# Minibinder substitutions against 7,8-dihydroneopterin aldolase

The target is 7,8-dihydroneopterin aldolase from Actinomycetota.

Target sequence: MSDEVRVHVRGLEVFGRHGVLAEETALGQRFVVDLTVCLTECPGVGTDDIADTLDYARLADEVAAIVAGAPSRLLEHLAGRIADHVLDEPRAAWTEVTVRKPHVALPHTVGETAVTLRRGARG

Starting binder: SEYEELAEELFKKIEELLELLKELKSLDDIELTIEEEILFYFAQNFYSNTTEEDREHWDVEDIEEAIEIVEAQKKAVEKKIKEYKESKKQ

Predicted structure:
């Protein structure tokens, strides 16, 4: 008997320098990340031990460091870098990453643009 | 302070870029390129989209680089307007 456990980090705001405009890279802006990690197993349900689950505080710190670090031109590329990092966790079955850009330079009134990428563990 | 003076200069330069893009967009039979449209909306929303917290991430070098980038974009738009006006004199 096994539980399906999904760990979520939602609304993670991080300042980053991603974008296609040179102004965006120079000045930066806020990005918001939503993240889901589905675990192949989570013994912590039974043991109540933080070593037996995915530490979402540490995960949030690591994802924030990626977003604050090297710039990407595309949100898809940034989402992929985050997903690759998350999937280094041996217990991750898959992850879903949404990177949101709340203030966009579009010719329309738009609240945000975002990319959602879902990636499975490679075995 | 030097930082605040440069930040004010940056905002002023972005407003000047916006006014040039408005002028370019107003020219008869001119359509902005996709890049110019993105730059237009960046400039138009820059002040309202930039919080005090966002500015805390800028150092003097960031602002100086941004000013140089904006000045180059202004010159490119000015050139395009000048060429249009010269073609209408012919």
């Amino acid at each position: 008997m096994s539980d399906e456990v999904r760990v979520h980090v939602r609304g993670l705001e991080v300042f980053g320098r991603h974008g296609v405009l040179a102004e965006e890279t120079a000045l930066g802006q806020r990005f918001v990340v939503d993240l889901t990690v589905c675990l192949t197993e989570c013994p912590g349900v039974g043991t109540d031990d933080i070593a037996d689950t995915l530490d979402y505080a540490r995960l949030a710190d690591e994802v924030a460091a990626i977003v604050a670090g090297a710039p990407s031109r595309l949100l898809e590329h940034l989402a992929g870098r985050i997903a690759d990092h998350v999937l280094d966790e041996p217990r991750a079955a898959w992850t879903e990453v949404t990177v949101r850009k709340p203030h966009v330079a579009l010719p329309h009134t738009v609240g945000e643009t975002a990319v959602t990428l879902r990636r499975g563990a490679r075995g | 302070s030097e930082y605040e003076e440069l930040a004010e200069e940056l905002f002023k330069k972005i407003e000047e870029l916006l006014e040039l893009l408005k002028e370019l967009k107003s020219l008869d039979d001119i359509e902005l390129t996709i890049e110019e449209e993105i730059l237009f909306y960046f400039a138009q929303n820059f002040y309202s989209n930039t919080t005090e917290e966002d500015r805390e991430h800028w150092d003097v070098e960031d602002i100086e680089e941004a000013i140089e980038i904006v000045e180059a974009q202004k010159k490119a738009v000015e050139k395009k307007i000048k060429e249009y006006k010269e073609s209408k004199k012919q």

Every structure and binding outcome here comes from computed models of the complex, not from measurement.

## Helix 3 and nearby positions

Problem: Say whether the binder substitutions H57Q, A66L and V70I together raise predicted binding.

Solution: They don't; they lower it. In the parent sequence, loop residue H57 lies against target F15 and makes a backbone hydrogen bond to R17. On helix 3, A66 meets target L27 and V70 grazes E23. The mutant cannot be placed reliably. Crowding near L27 is possible, but no substitution is isolated.

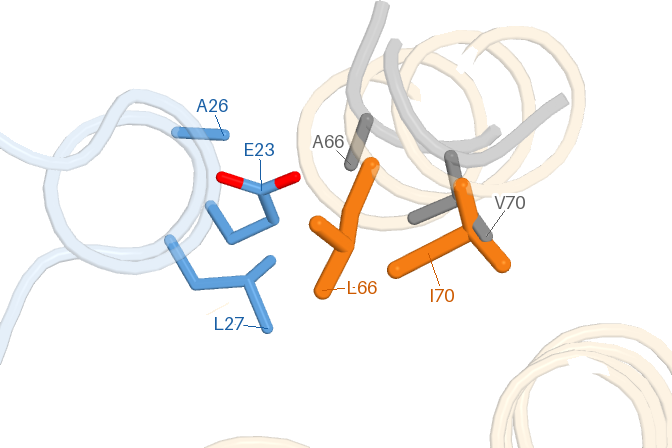
A66L and V70I near target E23, A26 and L27, with old side chains gray, new ones orange and target residues blue. The close-ups each come from a single predicted structure, whose polar contacts are dashed; the text counts only contacts that most of the models share.

Problem: Should I prioritize D54E when choosing which binders to make?

Solution: No particular reason; predicted binding is unchanged. Loop residue D54 rests on target F15, while the longer glutamate keeps the charge and only brushes F15, Q29, R30 and H103.

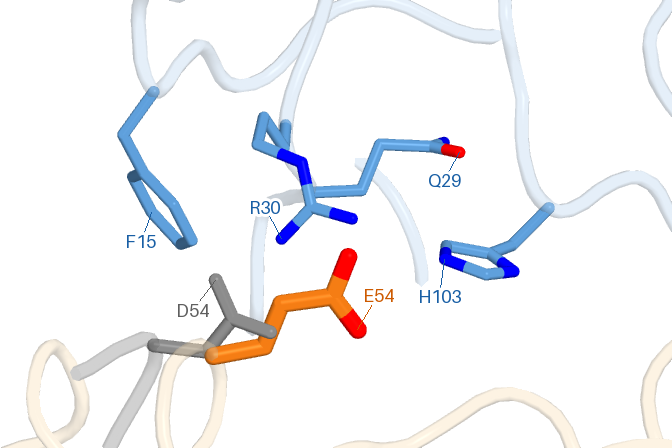
D54E with target F15, Q29, R30 and H103.

Problem: How does E37I fare against the target compared with the parent sequence?

Solution: It fares about equally in the model. Neither side chain at this helix 2 position touches the target consistently, so the added hydrophobic surface seems to go unused.

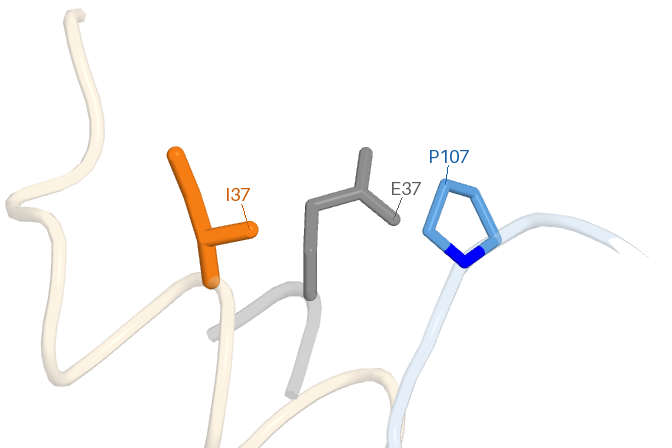
E37I with target P107.

Problem: Would I69L make the binder better?

Solution: Probably, yes; predicted binding rises, and this mutant becomes the parent sequence. Both isomers sit on helix 3 against target A22 and E23, but with leucine present, binder F42 also reaches target E24. Moving the side-chain branch away from the backbone may improve the fit to this target helix.

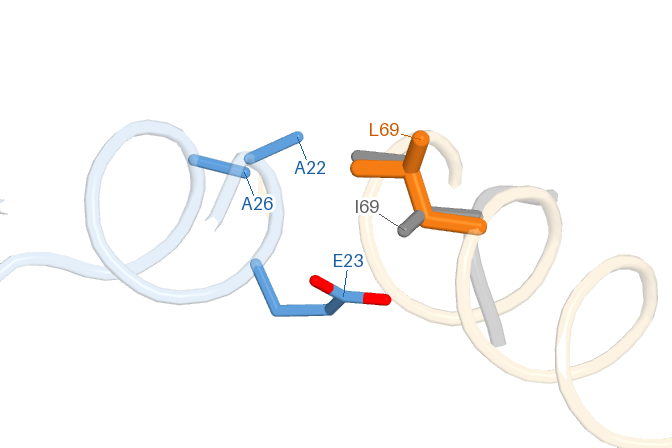
I69L with target A22, E23 and A26.

## Helix 2, the following loop and their neighbors

Problem: Say whether F42K raises predicted binding.

Solution: It doesn't; it lowers it sharply. The ring of F42, on helix 2, covers target L21, E23 and E24, whereas the lysine mutant has no dependable docked arrangement. Despite the nearby glutamates, the site appears to want nonpolar bulk more than positive charge.

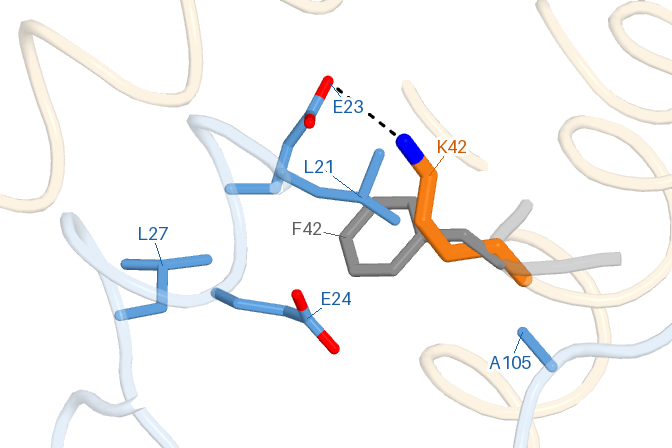
F42K with target L21, E23, E24, L27 and A105.

Problem: Is H57I worth prioritizing?

Solution: No, deprioritize it; predicted binding falls. Isoleucine still meets target F15, but the backbone hydrogen bond to R17 disappears and the binder shifts. Binder T50 and W58 gain contact with F15, and W58 with R17, while I38 and F42 lose target L21 and Y41 loses L106. The cost may lie in this wider rearrangement.

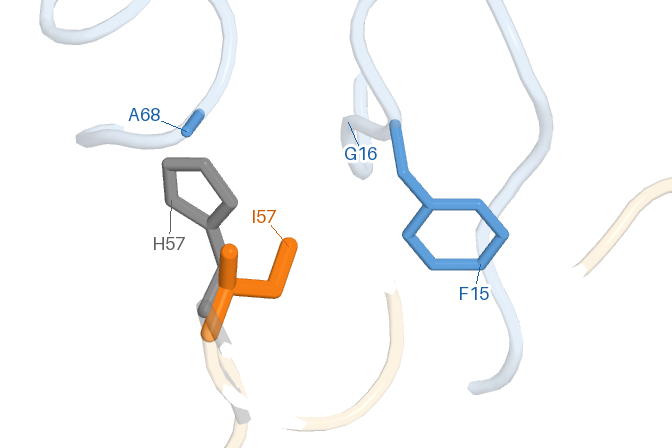
H57I near target F15 and G16, with the old binder laid onto the new pose.

Problem: How does the Y41F, D54Q, Q73W mutant compare with the parent sequence?

Solution: It is predicted to fare worse. Without its hydroxyl, binder residue 41 loses a hydrogen bond to the backbone of target P107; it also leaves A105, though it stays against L106 and P107. Q54 is uncharged and, like D54 in this parent, touches the target only lightly. On helix 3, W73 keeps the hydrogen bond to target E23. The loss cannot be assigned to one substitution.

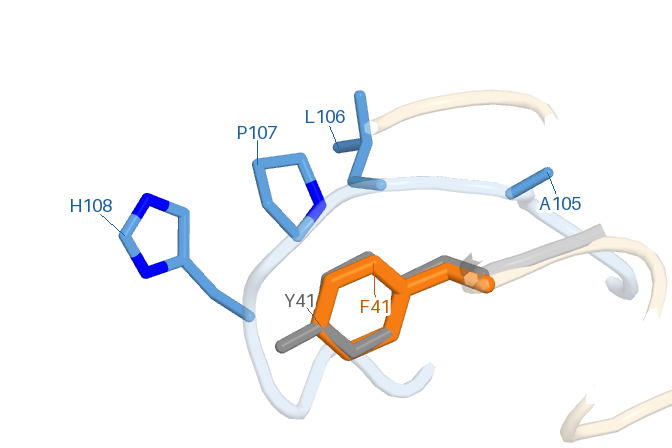
Y41F with target A105, L106, P107 and H108.

Problem: Would E65H improve the binder?

Solution: Probably not; it looks unchanged in the model. E65 on helix 3 leans on target A26, which histidine merely skims, suggesting that this contact contributes little.

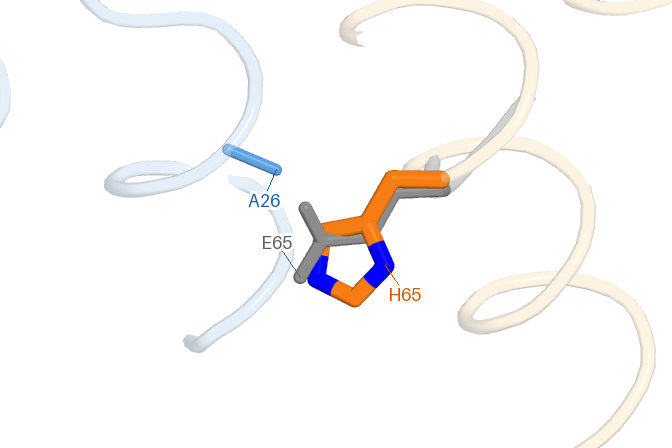
E65H with target A26.

Problem: Do L39A, F42M and N45D together raise predicted binding?

Solution: They don't; it drops steeply, and the model finds no convincing placement. All lie on helix 2. In the parent sequence, L39 grazes target L21 and E23, F42 covers those and E24, and N45 brushes V104. Reduced hydrophobic bulk and a new negative charge could both contribute.

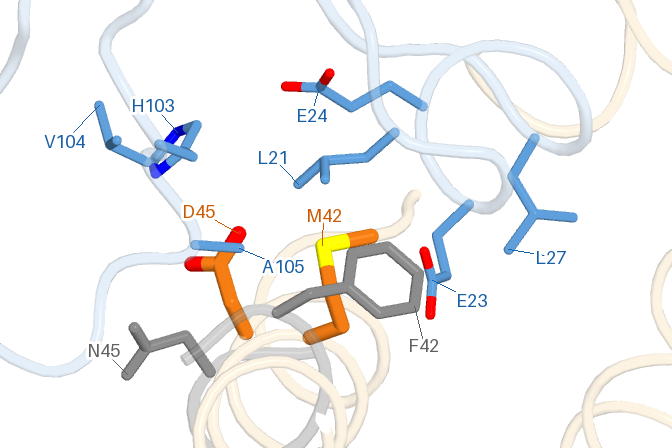
F42M and N45D with target L21, E23, E24, L27, H103, V104 and A105.

Problem: Should I prioritize the combination of F42W, D62E and E65A?

Solution: No particular reason; computed binding holds level. W42 keeps the phenylalanine's contacts and adds target L27. On helix 3, E62 preserves the salt bridge to target R17, while A65 lets go of A26. Binder D54 gains a salt bridge to target R30. A larger ring seems to fit at 42, at least in this company.

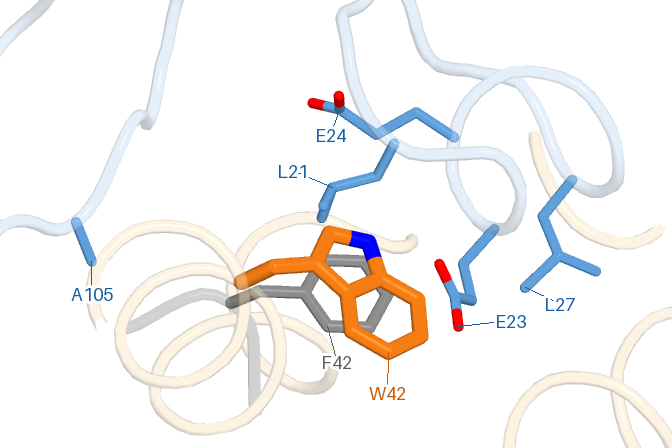
F42W with target L21, E23, E24, L27 and A105.

Problem: How does the mutant with I38T, Y41E and F42M fare against the target?

Solution: It is predicted to fare about equally, in a shifted position. T38 trades target L21 for A105, E41 keeps only A105, and M42 trades L21 for Q29 while holding E23 and E24. Binder L10, N49 and H57 lose contacts, perhaps offset as T50 reaches target F15, W58 reaches R17 and D54 pairs with R30. Methionine at 42 is therefore not always harmful.

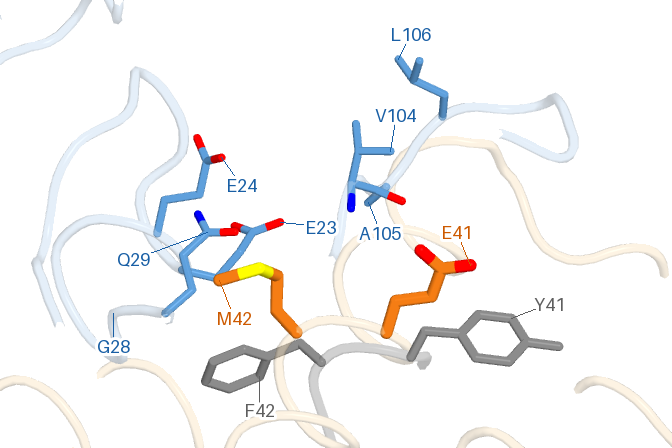
F42M and Y41E near target E23, E24, Q29 and A105, with the old binder laid onto the new pose.

## The helices facing target L27 and A105–P107

Problem: Would L10F, E37D and E65H together make the binder better?

Solution: Probably not; the prediction looks far worse, with no trustworthy binding arrangement. In the parent sequence, L10 on helix 1 meets target L27, E37 skims P107 and E65 touches A26. E65H alone is neutral, so suspicion falls on the other substitutions or the combination. A ring at 10 might crowd L27.

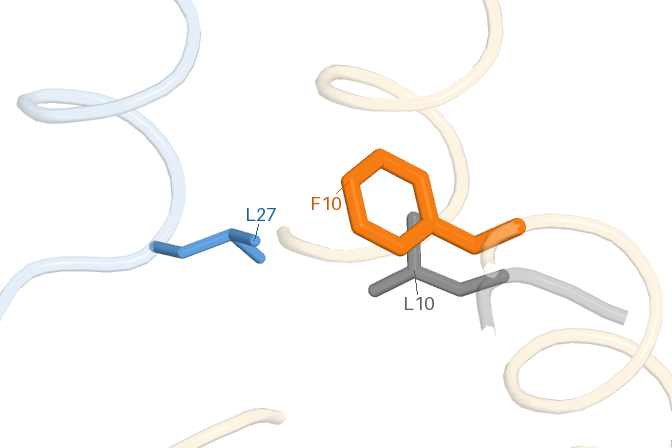
L10F with target L27.

Problem: Say whether I38M, Y41L and V70R together raise predicted binding.

Solution: They don't; they lower it greatly, and the binder's placement becomes uncertain. The substitutions alter I38 against target L21, remove the ring and hydroxyl of Y41 from A105–P107, and put a long charged side chain where V70 grazes E23. The contacts don't reveal which matters most.

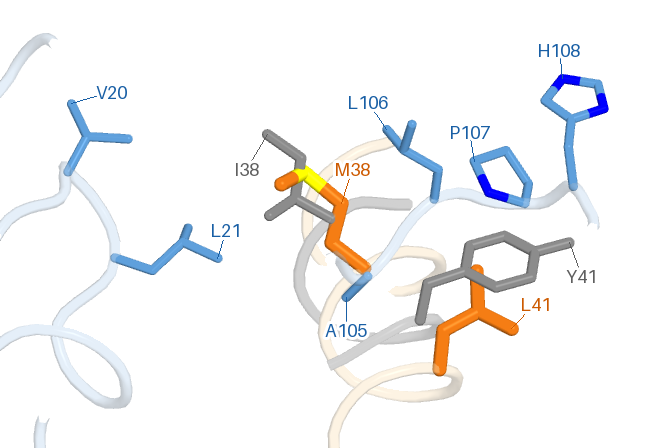
Y41L and I38M with target V20, L21 and A105–H108.

Problem: Should I favor the mutant carrying I14V, I38L and L69I?

Solution: No particular reason; expected binding is about the same. Position 14 on helix 1 makes no lasting target contact either way, L38 keeps target L21, and I69 keeps A22 and E23. Binder F42 loses target E24, while V70 settles against E23. Reversing I69L has no clear cost here, so leucine's advantage may depend on context.

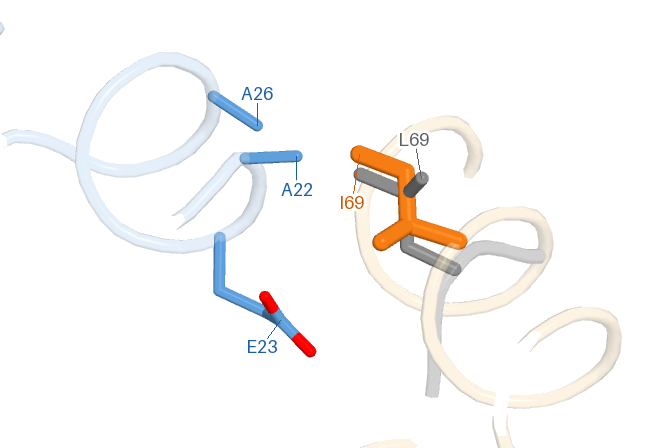
L69I with target A22, E23 and A26.

Problem: How does the Y41Q, F46Y, D62E mutant compare with the parent sequence?

Solution: It fares better in the prediction and becomes the parent sequence. Q41 keeps only target A105, Y46 on helix 2 stays against L27, and E62 retains the R17 salt bridge. The binder shifts: I14 gains target L27, I34 gains P107 and I38 gains L106, while I38 and F42 leave L21 and H57 leaves F15. The new hydrophobic contacts may explain the gain, but no single substitution can take the credit.

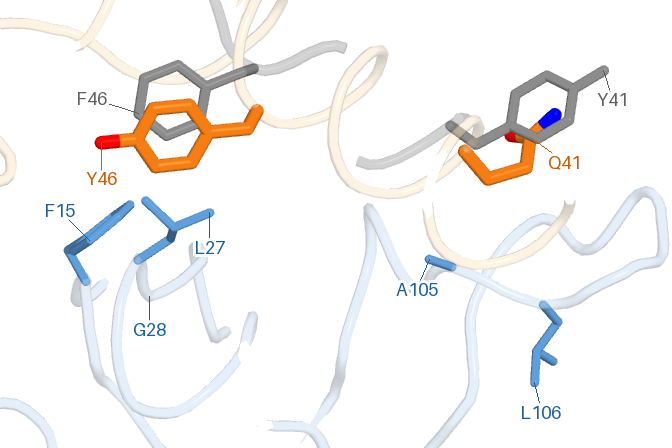
Y41Q and F46Y near target F15, L27, A105 and L106, with the old binder laid onto the new pose.

## Contacts around target E23 and R30

Problem: Would E19K, E31D and Q73R together improve the binder?

Solution: Probably, yes; modelled binding rises, and all three pass into the parent sequence. Positions 19 on helix 1 and 31 in a loop have no persistent target contact before or after. R73 replaces a hydrogen bond to target E23 with a salt bridge, while binder I34 loses target P107. The charge pair is the likeliest explanation, though it is not tested alone.

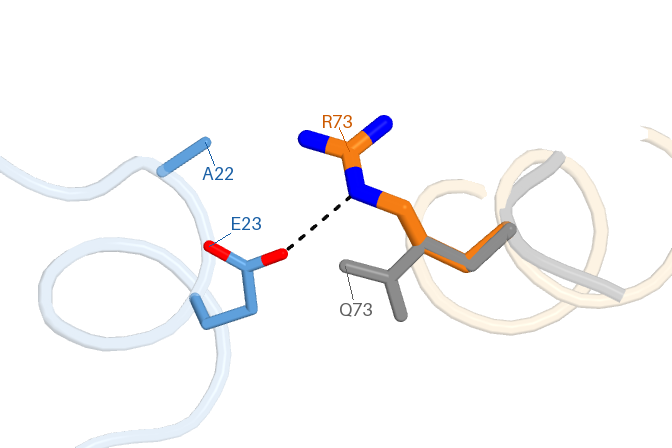
Q73R with target A22 and E23.

Problem: Say whether D54G raises predicted binding.

Solution: It doesn't; it lowers it severely. In this parent sequence, D54 rests on target F15 and forms a salt bridge with R30. Glycine loses the bridge and scarcely reaches F15, and binder N49 loses its backbone hydrogen bond to R30. Since glutamate is tolerated earlier, an acidic side chain may help anchor this loop, which glycine could also loosen.

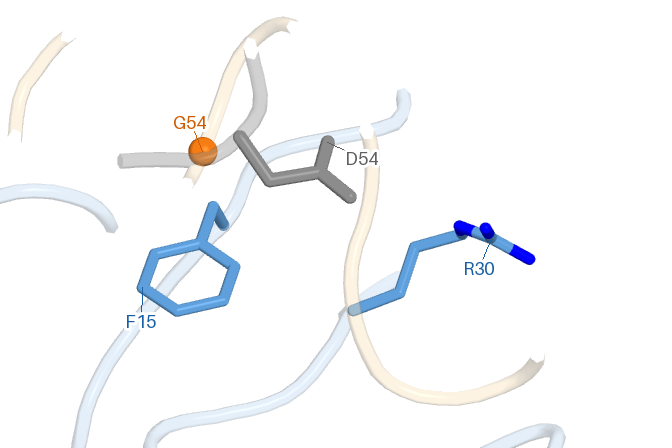
D54G with target F15 and R30.

Problem: Should I prioritize L39M, Y46D and L69A together?

Solution: No, deprioritize them; predicted binding falls a long way. M39 keeps target E23 and adds L21, but D46 abandons L27. A69 only grazes E23, where leucine spans A22, E23, A26 and L27. The binder shifts, and I38 exchanges target A105–P107 for L21. New contacts from binder F42 to target Q29 and from W58 to the L27 backbone do not compensate. Lost hydrophobic cover around L27 is a plausible cause.

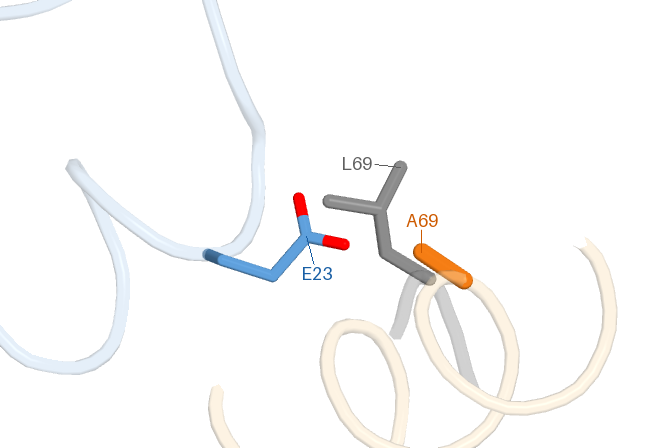
L69A near target E23, with the old binder laid onto the new pose.

## What this target wants

The best design carries E19K, E31D, Y41Q, F46Y, D62E, I69L and Q73R. It is predicted to bind far better than the starting binder, with a confidently modelled interface.

Final sequence: SEYEELAEELFKKIEELLKLLKELKSLDDIDLTIEEEILFQFAQNYYSNTTEEDREHWDVEEIEEAIELVEARKKAVEKKIKEYKESKKQ

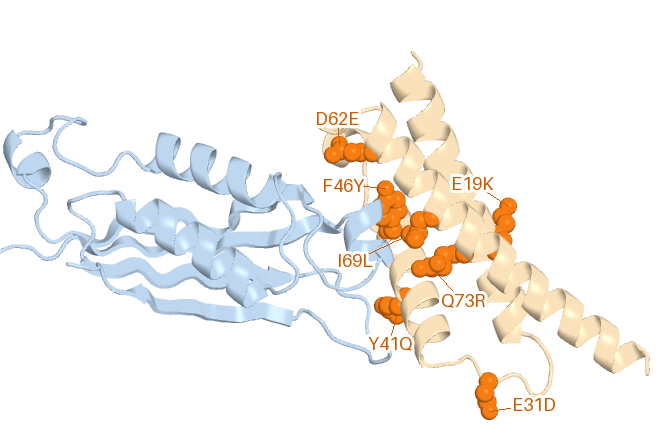
The whole final complex, with the target pale blue, the binder pale orange and side chains that differ from the start as orange spheres.

The predictions favor a hydrophobic cluster around target L27, supplied by binder L10, I14, F42, Y46, W58, L69 and V70. Position 42 suits an aromatic ring, although methionine passes in one combination, and 69 suits a large aliphatic side chain, preferably leucine. Binder I38 covers target A105–P107, where Q41 can accompany it in place of tyrosine. Binder T50, D54 and W58 cover target F15.

Around this cluster, the models favor complementary charges: acidic residues at binder 54 and 62 for target R30 and R17, and arginine at 73 for target E23. Binder N45 and N49 add hydrogen bonds to target H103, V104 and R30.

The predictions argue against lysine at 42, glycine at 54 and isoleucine at 57, each unfavorable on its own. Aspartate at 46 and alanine at 69 also warrant caution, though they are tried only together and alongside L39M.